Mutating an antibody against a transferrin-binding protein B barrel domain

A glutamine in a loop of the target sits where the third CDR loops of the antibody's heavy chain (HC) and light chain (LC) meet. The target is a Hyphomicrobiales protein containing a transferrin-binding protein B C-lobe/N-lobe beta barrel domain. All structures and binding changes here are computed predictions, not experimental observations.

Target sequence: MPTLTLKAQAGTFTGTWVYRSFGVSASPKDTLAKLALGLNELSLMEQGGKIAGKRTGQGVSYDLVGNSFYAAKQGASLRLHGTATIGGKAYNYDYFGYLMPSWGVGGNEPDTILGTVLRSDPANPSNAPLIASFAATREAAK

Starting antibody Fv: VH: QVQLVQSGAEVKKPGASVKVSCKAFGYTFTDYNIHWVRQAPGQGLEWVGWIQPDDGITNYAQKFQGRVTMTRDTSISTAYMELSRLRSDDTAVYYCARSTEGSFALGIWGQGTMVTVSS VL: DIQMTQSPSSVSASVGDRVTIACRASESVFRNLNWYQQRPGKAPQLLIYAASSLHSGVPSRFSGSGSGTDFTLTINSLQPEDFATYYCQQFKNLPATFGGGTKLEIK

Modelled complex:
Amino acid sequence: MPTLTLKAQAGTFTGTWVYRSFGVSASPKDTLAKLALGLNELSLMEQGGKIAGKRTGQGVSYDLVGNSFYAAKQGASLRLHGTATIGGKAYNYDYFGYLMPSWGVGGNEPDTILGTVLRSDPANPSNAPLIASFAATREAAK
Amino acid sequence: QVQLVQSGAEVKKPGASVKVSCKAFGYTFTDYNIHWVRQAPGQGLEWVGWIQPDDGITNYAQKFQGRVTMTRDTSISTAYMELSRLRSDDTAVYYCARSTEGSFALGIWGQGTMVTVSS
Amino acid sequence: DIQMTQSPSSVSASVGDRVTIACRASESVFRNLNWYQQRPGKAPQLLIYAASSLHSGVPSRFSGSGSGTDFTLTINSLQPEDFATYYCQQFKNLPATFGGGTKLEIK
Repeated sequence: MPTLTLKAQAGTFTGTWVYRSFGVSASPKDTLAKLALGLNELSLMEQGGKIAGKRTGQGVSYDLVGNSFYAAKQGASLRLHGTATIGGKAYNYDYFGYLMPSWGVGGNEPDTILGTVLRSDPANPSNAPLIASFAATREAAK
Repeated sequence: QVQLVQSGAEVKKPGASVKVSCKAFGYTFTDYNIHWVRQAPGQGLEWVGWIQPDDGITNYAQKFQGRVTMTRDTSISTAYMELSRLRSDDTAVYYCARSTEGSFALGIWGQGTMVTVSS
Repeated sequence: DIQMTQSPSSVSASVGDRVTIACRASESVFRNLNWYQQRPGKAPQLLIYAASSLHSGVPSRFSGSGSGTDFTLTINSLQPEDFATYYCQQFKNLPATFGGGTKLEIK
């Protein structure tokens, strides 16, 4: 069998991404409109295994810092951390994602990052974090 | 059936205040944000602000800051908008509308409340 | 505040025509743009969210496109019920400003 080669390299996460997040479904009747939590611009700059980024939309901005990871058996992944103040209250946001490669030659499907985002309340650390899924698709260059 | 039902028309004098209510039916009130949008006669739409019903967090357009207060009573699934120090150019239909937190897609609208400010 | 400029302010068209309506933002709003229809005497109704996503129950003759500062609403094969005023709205920054509207009238 041919060996699959990971194409991801340092700098893979650099770019502008269309970020969408979705809450956990509590009912089989939940719609995507109810579950949708955000539509944001996600700008990432990766250098030397480090990522700096910004998630913006709906009047807020989330500065992000973290790392990329490249492993032959696990592919490309990222971990990001940010804080935001909402209604005077600080929250922590933690992102755990991995790169899905595009569909390949002939398809114009953009790269997608899939993962989990957690919002935690550091003032009330015993509270369970709010958990959501996210997908970020690479914005095509204009 | 998901709907938003607003309080009736109001006639006010300049300098007074008005409080418009918006009662939600057919869904979990605290799952969705409530926006207030106004429309002066013959004019376009103007965003006034929003409230998150679960925690009461608000955001107002700067133009209304200091004159508008948005509140809610989750026990009766009702949002309120109060506008103070009314003037004649506040004459408009005031709408409440529901969105998800993430999209600002205003998919459900109240019927509107006409507020007339005249001497 | 981000200003939203719609053009044209009004347009006359016949049933069956194709119409395009433009919306321009004073700065990039990314894909954070919605379109609404308002028939006379009625509350607005959502047509399109996130620049190009069709709201549930909206006929497929409506479409949206664009990103950044320039957006277009297209109505293919106009129907009698499509004669209304159309508004864009950005939600990149607060306040979530609307365009001035485009009135679509029967020719």

That glutamine is Q58. Antibody residues are labelled HC or LC and numbered sequentially along each chain; unlabelled residues are the target's. Each variant is made from, and compared with, the best design so far.

Q: What happens with HC T100->K, HC G102->F, HC F104->I and LC K92->Q?

A: The set is predicted to be strongly deleterious. Originally, HC T100 grazes A33, HC G102 hydrogen-bonds to L37, L39 and Q58, HC F104 rests against Q58, and LC K92 forms a salt bridge with E41. The variant cannot be placed reliably on the target, and no single mutation can be blamed.

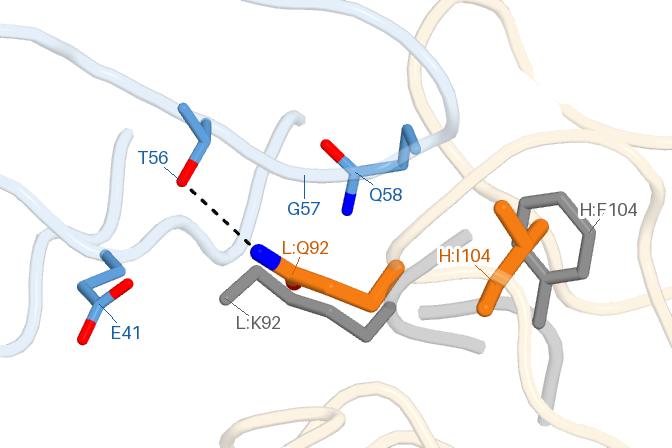
LC K92->Q and HC F104->I, with old side chains gray, new ones orange, and target E41, T56, G57 and Q58 blue. Each close-up shows one of several predicted models, with close polar atoms joined by dashes; the description keeps to bonds found in a majority of the models.

Q: How do HC I57->N, HC G102->F and LC N32->S fare?

A: They are expected to reduce affinity sharply, and no dependable complex emerges. Beforehand, HC I57 contacts I86 and LC N32 hydrogen-bonds to the L39 backbone. Phenylalanine may also disturb the close backbone approach that HC G102 allows.

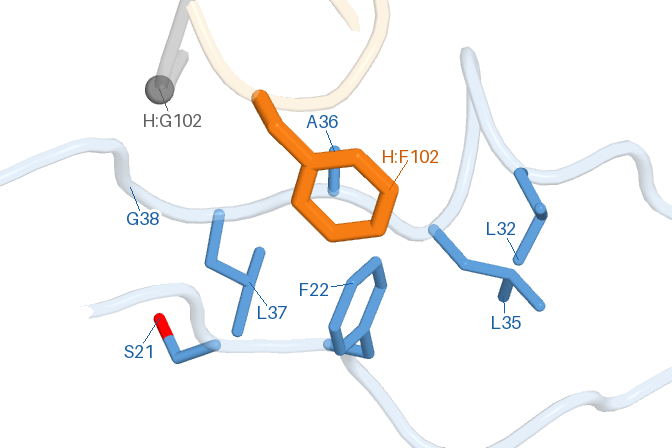
HC G102->F, overlaid on the earlier pose, near F22, A36, L37 and G38.

Q: What does HC Y32->D do alone?

A: It is predicted to be neutral and is not kept. The CDR-H1 tyrosine lies against K34, whereas aspartate finds no steady partner despite its complementary charge. That packing seems to matter little.

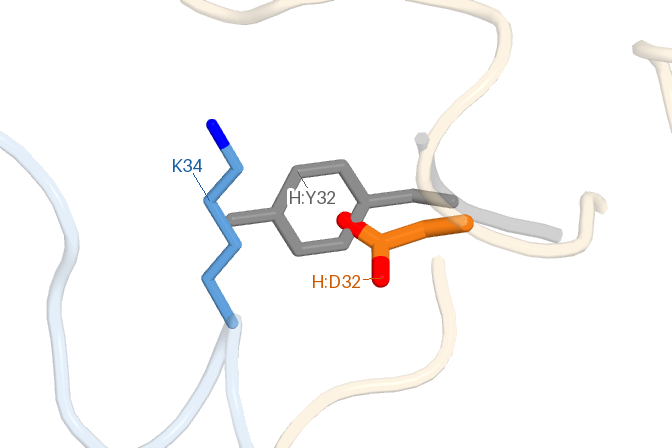
HC Y32->D beside K34.

Q: What about HC I57->V, HC F104->N, LC N93->H and LC L94->A?

A: The combination is predicted to be beneficial, and all four carry forward. In CDR-H2, HC V57 keeps the I86 contact and adds K89. In CDR-H3, HC N104 still lies against Q58 but now also hydrogen-bonds to it, plausibly because one amide suits another. LC H93 touches the target only lightly, like its predecessor, and LC A94 loosens the contact with G59. The credit cannot be divided.

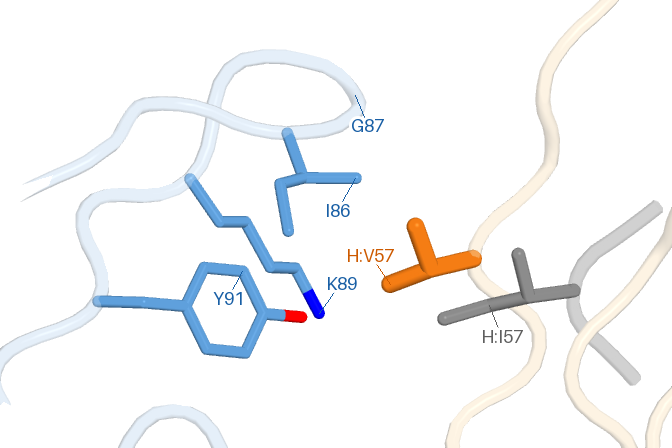
HC I57->V with I86, G87, K89 and Y91.

Q: What follows from HC E101->T, LC R31->K, LC F91->Q and LC K92->S?

A: A large reduction in affinity is expected, with no trustworthy pose. The replaced HC E101 contacts K34, LC F91 lies against Q58 and G59, and LC R31 and LC K92 pair with E139 and E41, respectively. Changing so many contacts together may leave too little support.

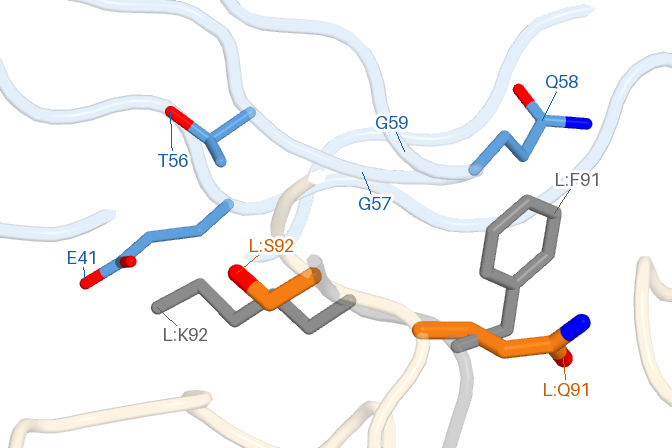
LC K92->S and LC F91->Q near E41, T56, Q58 and G59.

Q: How do HC D54->F, HC N104->S, LC F30->Y and LC R31->N compare?

A: This variant is predicted to be highly deleterious, and its placement is uncertain. HC D54 has no steady contact to lose, but HC N104 bonds to Q58, LC R31 pairs with E139, and LC F30 covers a strand surface including T16, V18 and L39. Disturbing any of these could contribute.

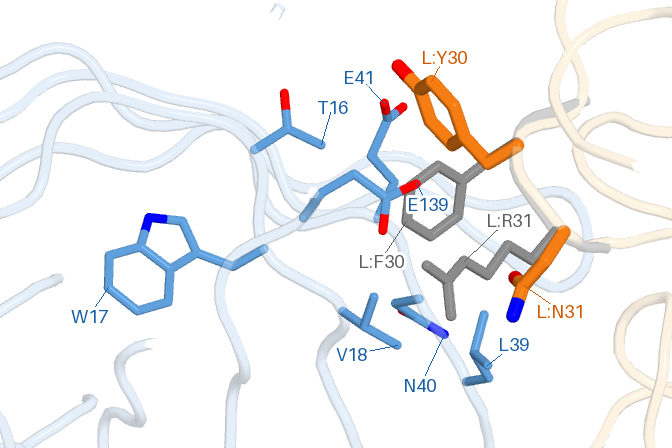
LC F30->Y and LC R31->N, overlaid on the earlier pose, near V18, L39, E41 and E139.

Q: What is the effect of LC K92->L by itself?

A: It is expected to reduce affinity greatly. The CDR-L3 lysine lies along E41 and T56, forms a salt bridge with E41, and bonds backbone to backbone with G59. With leucine, no reliable pose is found. Since leucine offers hydrocarbon and the same backbone, the lost charge is the likeliest cause, though its branched shape may also matter.

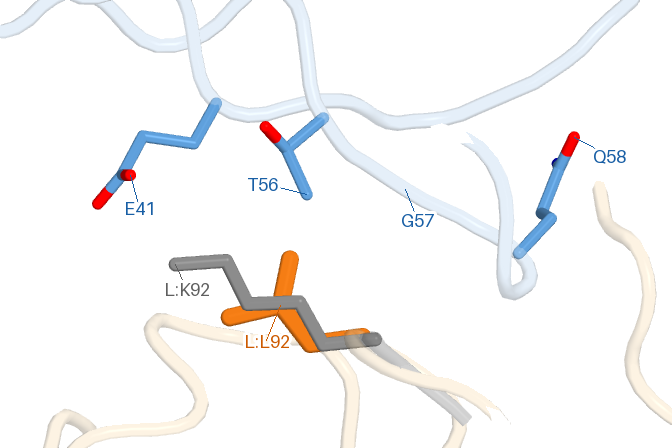
LC K92->L with E41, T56, G57 and Q58.

Q: What comes of HC V57->D, HC G102->F and HC N104->I?

A: Together they are predicted to be deleterious. HC D57 gains a salt bridge with K89 but leaves I86. HC F102 swaps a backbone bond with A33 for one with A36 and reaches R20, F22 and G38. HC I104 touches L39 but gives up the hydrogen bond to Q58. The new contacts apparently fail to repay the losses.

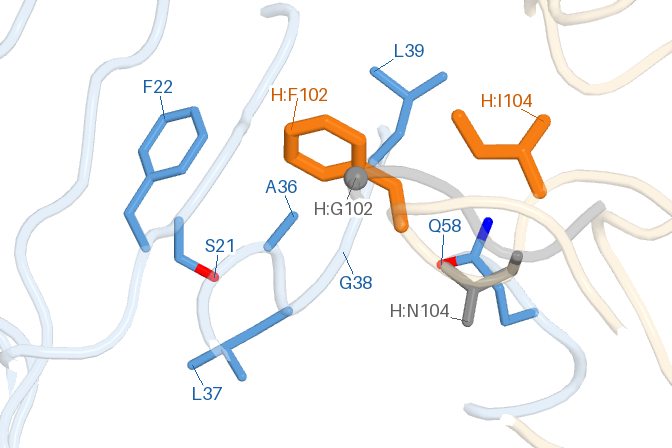
HC G102->F and HC N104->I near F22, A36, L39 and Q58.

Q: How does HC S103->G fare?

A: It is expected to enhance affinity and is retained. The serine has no steady contact, and glycine merely brushes Q58. However, neighbouring HC N104 trades its packing against Q58 for a hydrogen bond to the L39 backbone. Glycine's flexibility probably lets CDR-H3 position that asparagine better.

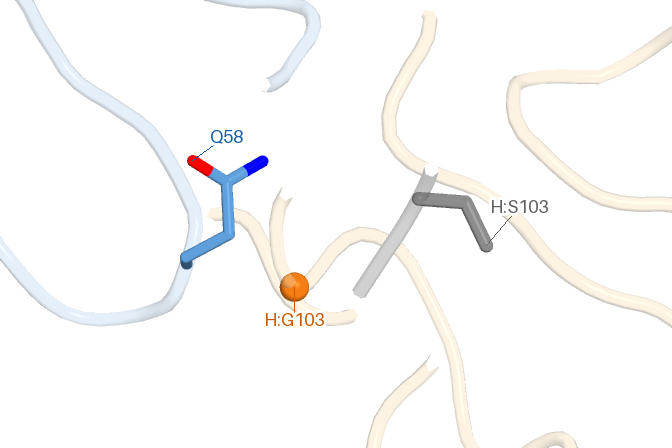
HC S103->G near Q58, with the old binder overlaid on the new pose.

Q: What happens with HC G102->V, LC F30->G, LC K92->V and LC A94->D?

A: Affinity is expected to be much reduced, and no credible complex is modelled. HC G102 and LC A94 make only glancing contacts beforehand, but the variant removes the broadly packed ring of LC F30 and the charge of LC K92. Given the leucine result, losing the lysine might suffice.

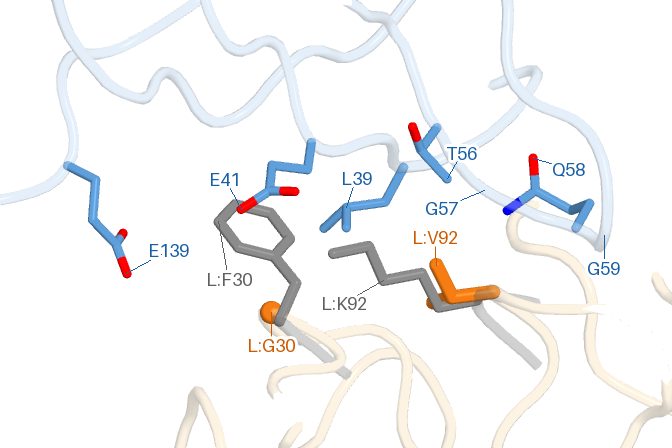
LC K92->V and LC F30->G, overlaid on the earlier pose, near L39, E41 and T56.

Q: What about HC Q52->I, HC D54->Y and LC R31->Y?

A: The trio is predicted to be beneficial and joins the best design so far. HC I52 settles against Y91, which glutamine only grazed, and HC Y54 reaches P122 and A123, where aspartate had no steady partner. LC Y31 keeps V18, adds L39, and exchanges the E139 salt bridge for a hydrogen bond, also removing a positive charge near R20. Nearby, HC W50 meets V60 and HC D55 pairs with K89. Better nonpolar packing and less repulsion may both help.

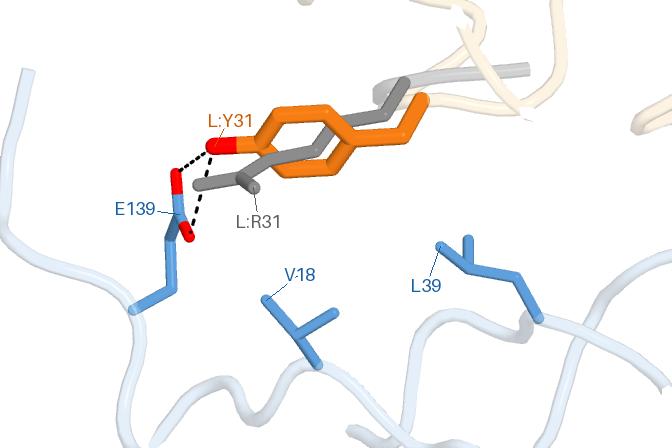
LC R31->Y with V18, L39 and E139.

Q: What results from HC Y54->D, HC G102->F and LC H93->K?

A: They are expected to reduce affinity. HC D54 abandons P122 and A123, a plausible cost, while LC K93 remains peripheral. HC F102 touches much more than glycine does, including A36, A128 and P129, yet every variant containing it fares worse. It is never tested alone.

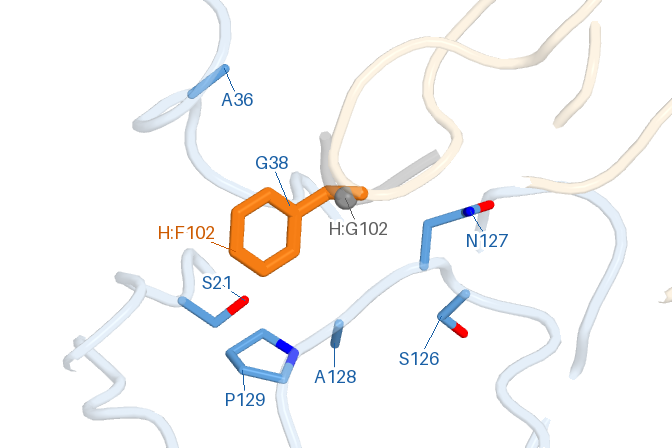
HC G102->F near A36, G38, A128 and P129.

Q: What does HC D31->H do?

A: The prediction is neutral, so aspartate stays. In the best design so far, this CDR-H1 residue only skims N127. Histidine makes fuller contact there, without evident benefit.

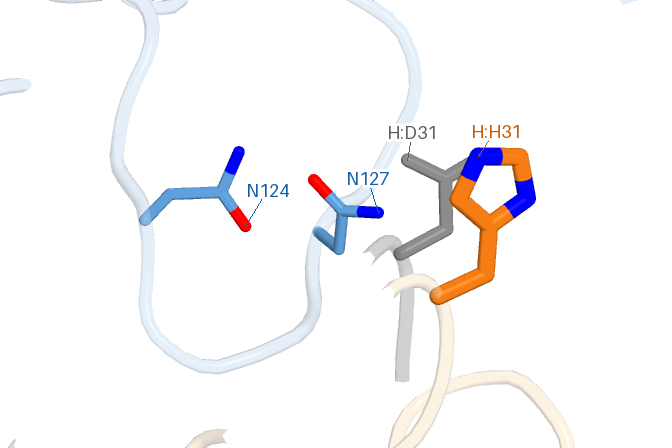
HC D31->H beside N124 and N127.

Q: How do HC Y54->V, HC G103->N, LC F30->V and LC K92->L fare?

A: They are predicted to be severely deleterious, leaving the pose unresolved. The variant loses the rings covering P122 and V18, the glycine near Q58 and the lysine paired with E41. That last mutation is already very costly alone, so the others' effects are unclear.

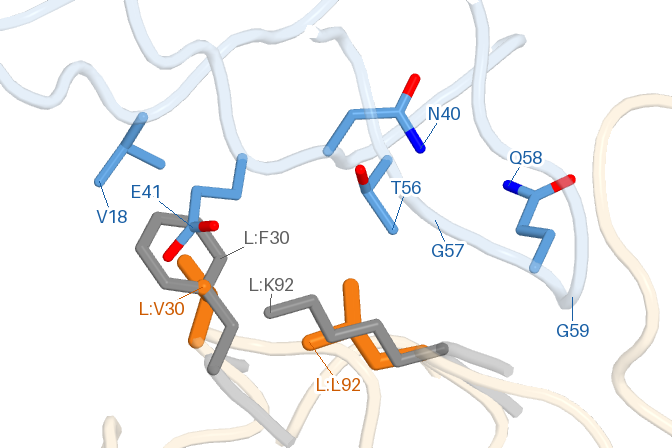
LC F30->V and LC K92->L near V18, N40, E41 and T56.

Q: What is the effect of HC D31->E?

A: Affinity is expected to stay about the same, and the mutation is dropped. Both acids only brush N127, suggesting a tolerant edge of the interface.

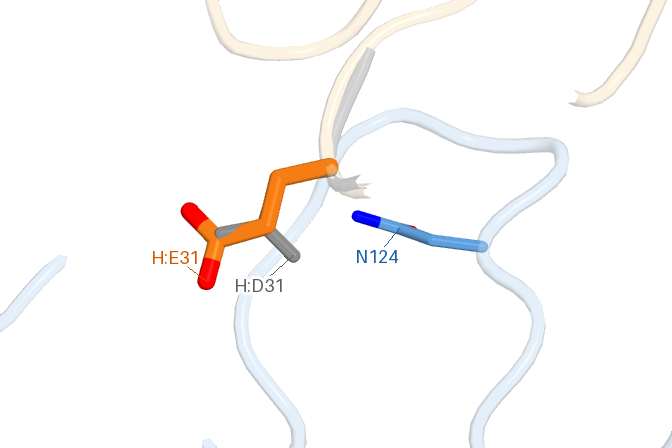
HC D31->E beside N124.

Q: What follows from HC D55->E, HC G103->S and HC N104->F?

A: A deleterious effect is predicted. HC E55 keeps the hydrogen bond to Y91 but loses the K89 salt bridge. HC S103 undoes the earlier glycine gain. HC F104 lies against L37, G38 and Q58, but its ring cannot supply asparagine's hydrogen bonds to Q58 and the backbone of L37 and L39. Packing seems a poor substitute for these polar contacts.

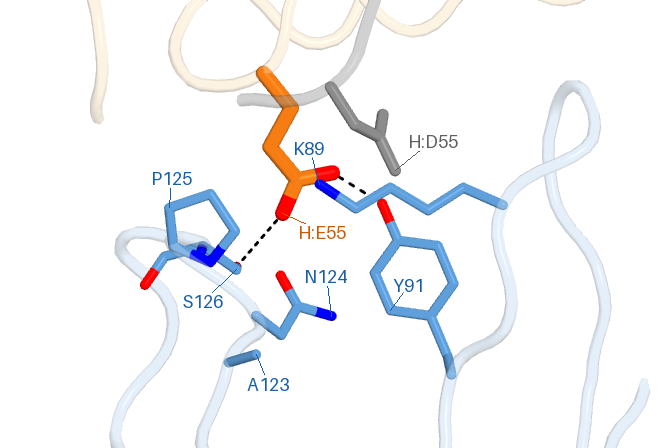
HC D55->E near K89, Y91 and A123.

Q: What comes of HC D31->Q, HC D55->Y, HC S99->T and LC K92->N?

A: These are expected to reduce affinity greatly. LC N92 keeps the backbone bond to G59 but loses E41 and T56, while HC Y55 rests on Y91 and forfeits the K89 salt bridge. HC Q31 and HC T99 make no steady contact. HC N104 and LC N32 also lose their bonds to L39, suggesting that the disruption spreads.

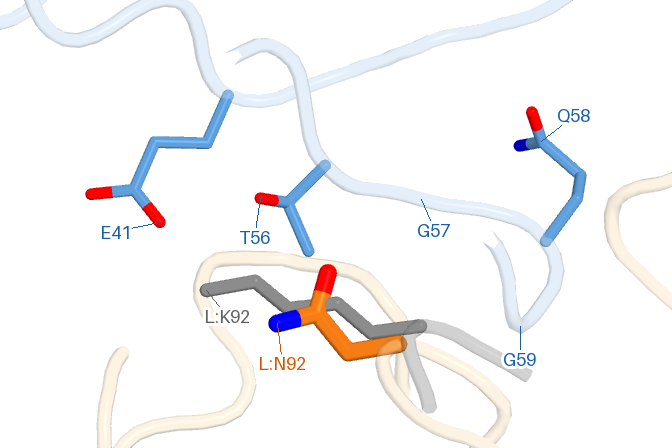
LC K92->N with E41, T56, Q58 and G59.

The best design overall carries HC Q52->I, HC D54->Y, HC I57->V, HC S103->G, HC F104->N, LC R31->Y, LC N93->H and LC L94->A. Together they are expected to enhance affinity greatly over the start.

Final sequence: VH: QVQLVQSGAEVKKPGASVKVSCKAFGYTFTDYNIHWVRQAPGQGLEWVGWIIPYDGVTNYAQKFQGRVTMTRDTSISTAYMELSRLRSDDTAVYYCARSTEGGNALGIWGQGTMVTVSS VL: DIQMTQSPSSVSASVGDRVTIACRASESVFYNLNWYQQRPGKAPQLLIYAASSLHSGVPSRFSGSGSGTDFTLTINSLQPEDFATYYCQQFKHAPATFGGGTKLEIK

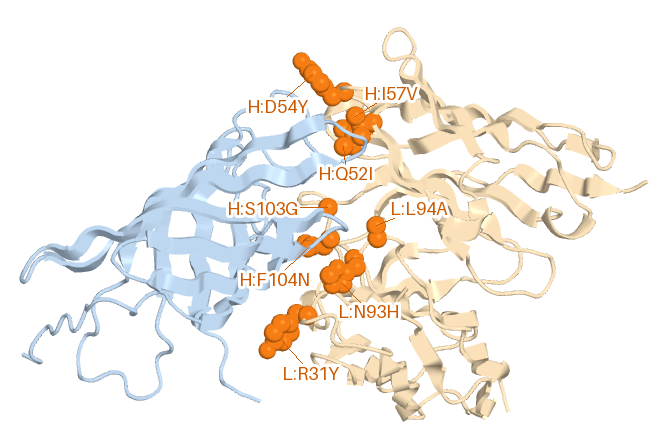
The final complex, with the target pale blue, the binder pale orange and side chains that differ from the start as orange spheres.

The predictions most clearly favor lysine at LC 92, paired with E41; every variant replacing it fares far worse. Around it, they favor aromatic rings: LC F30 and LC Y31 over V18 and L39, and LC F91 against Q58 and G59. The target backbone at L37 and L39 appears to suit amides, with HC N104 bonding to both and to Q58, helped by glycine at HC 103, and LC N32 bonding to L39. In CDR-H2, they favor HC I52 against Y91, HC Y54 over P122 and A123, HC V57 against I86, and the short acid HC D55 beside K89.

Apart from LC K92 and HC G103, these preferences rest on grouped mutations and modelled contacts. With that caution, the predictions argue against bulk at HC 102, nonpolar side chains at HC 104 and removing the light chain's rings, while the mutations tried singly at HC 31 and HC 32 offer no gain.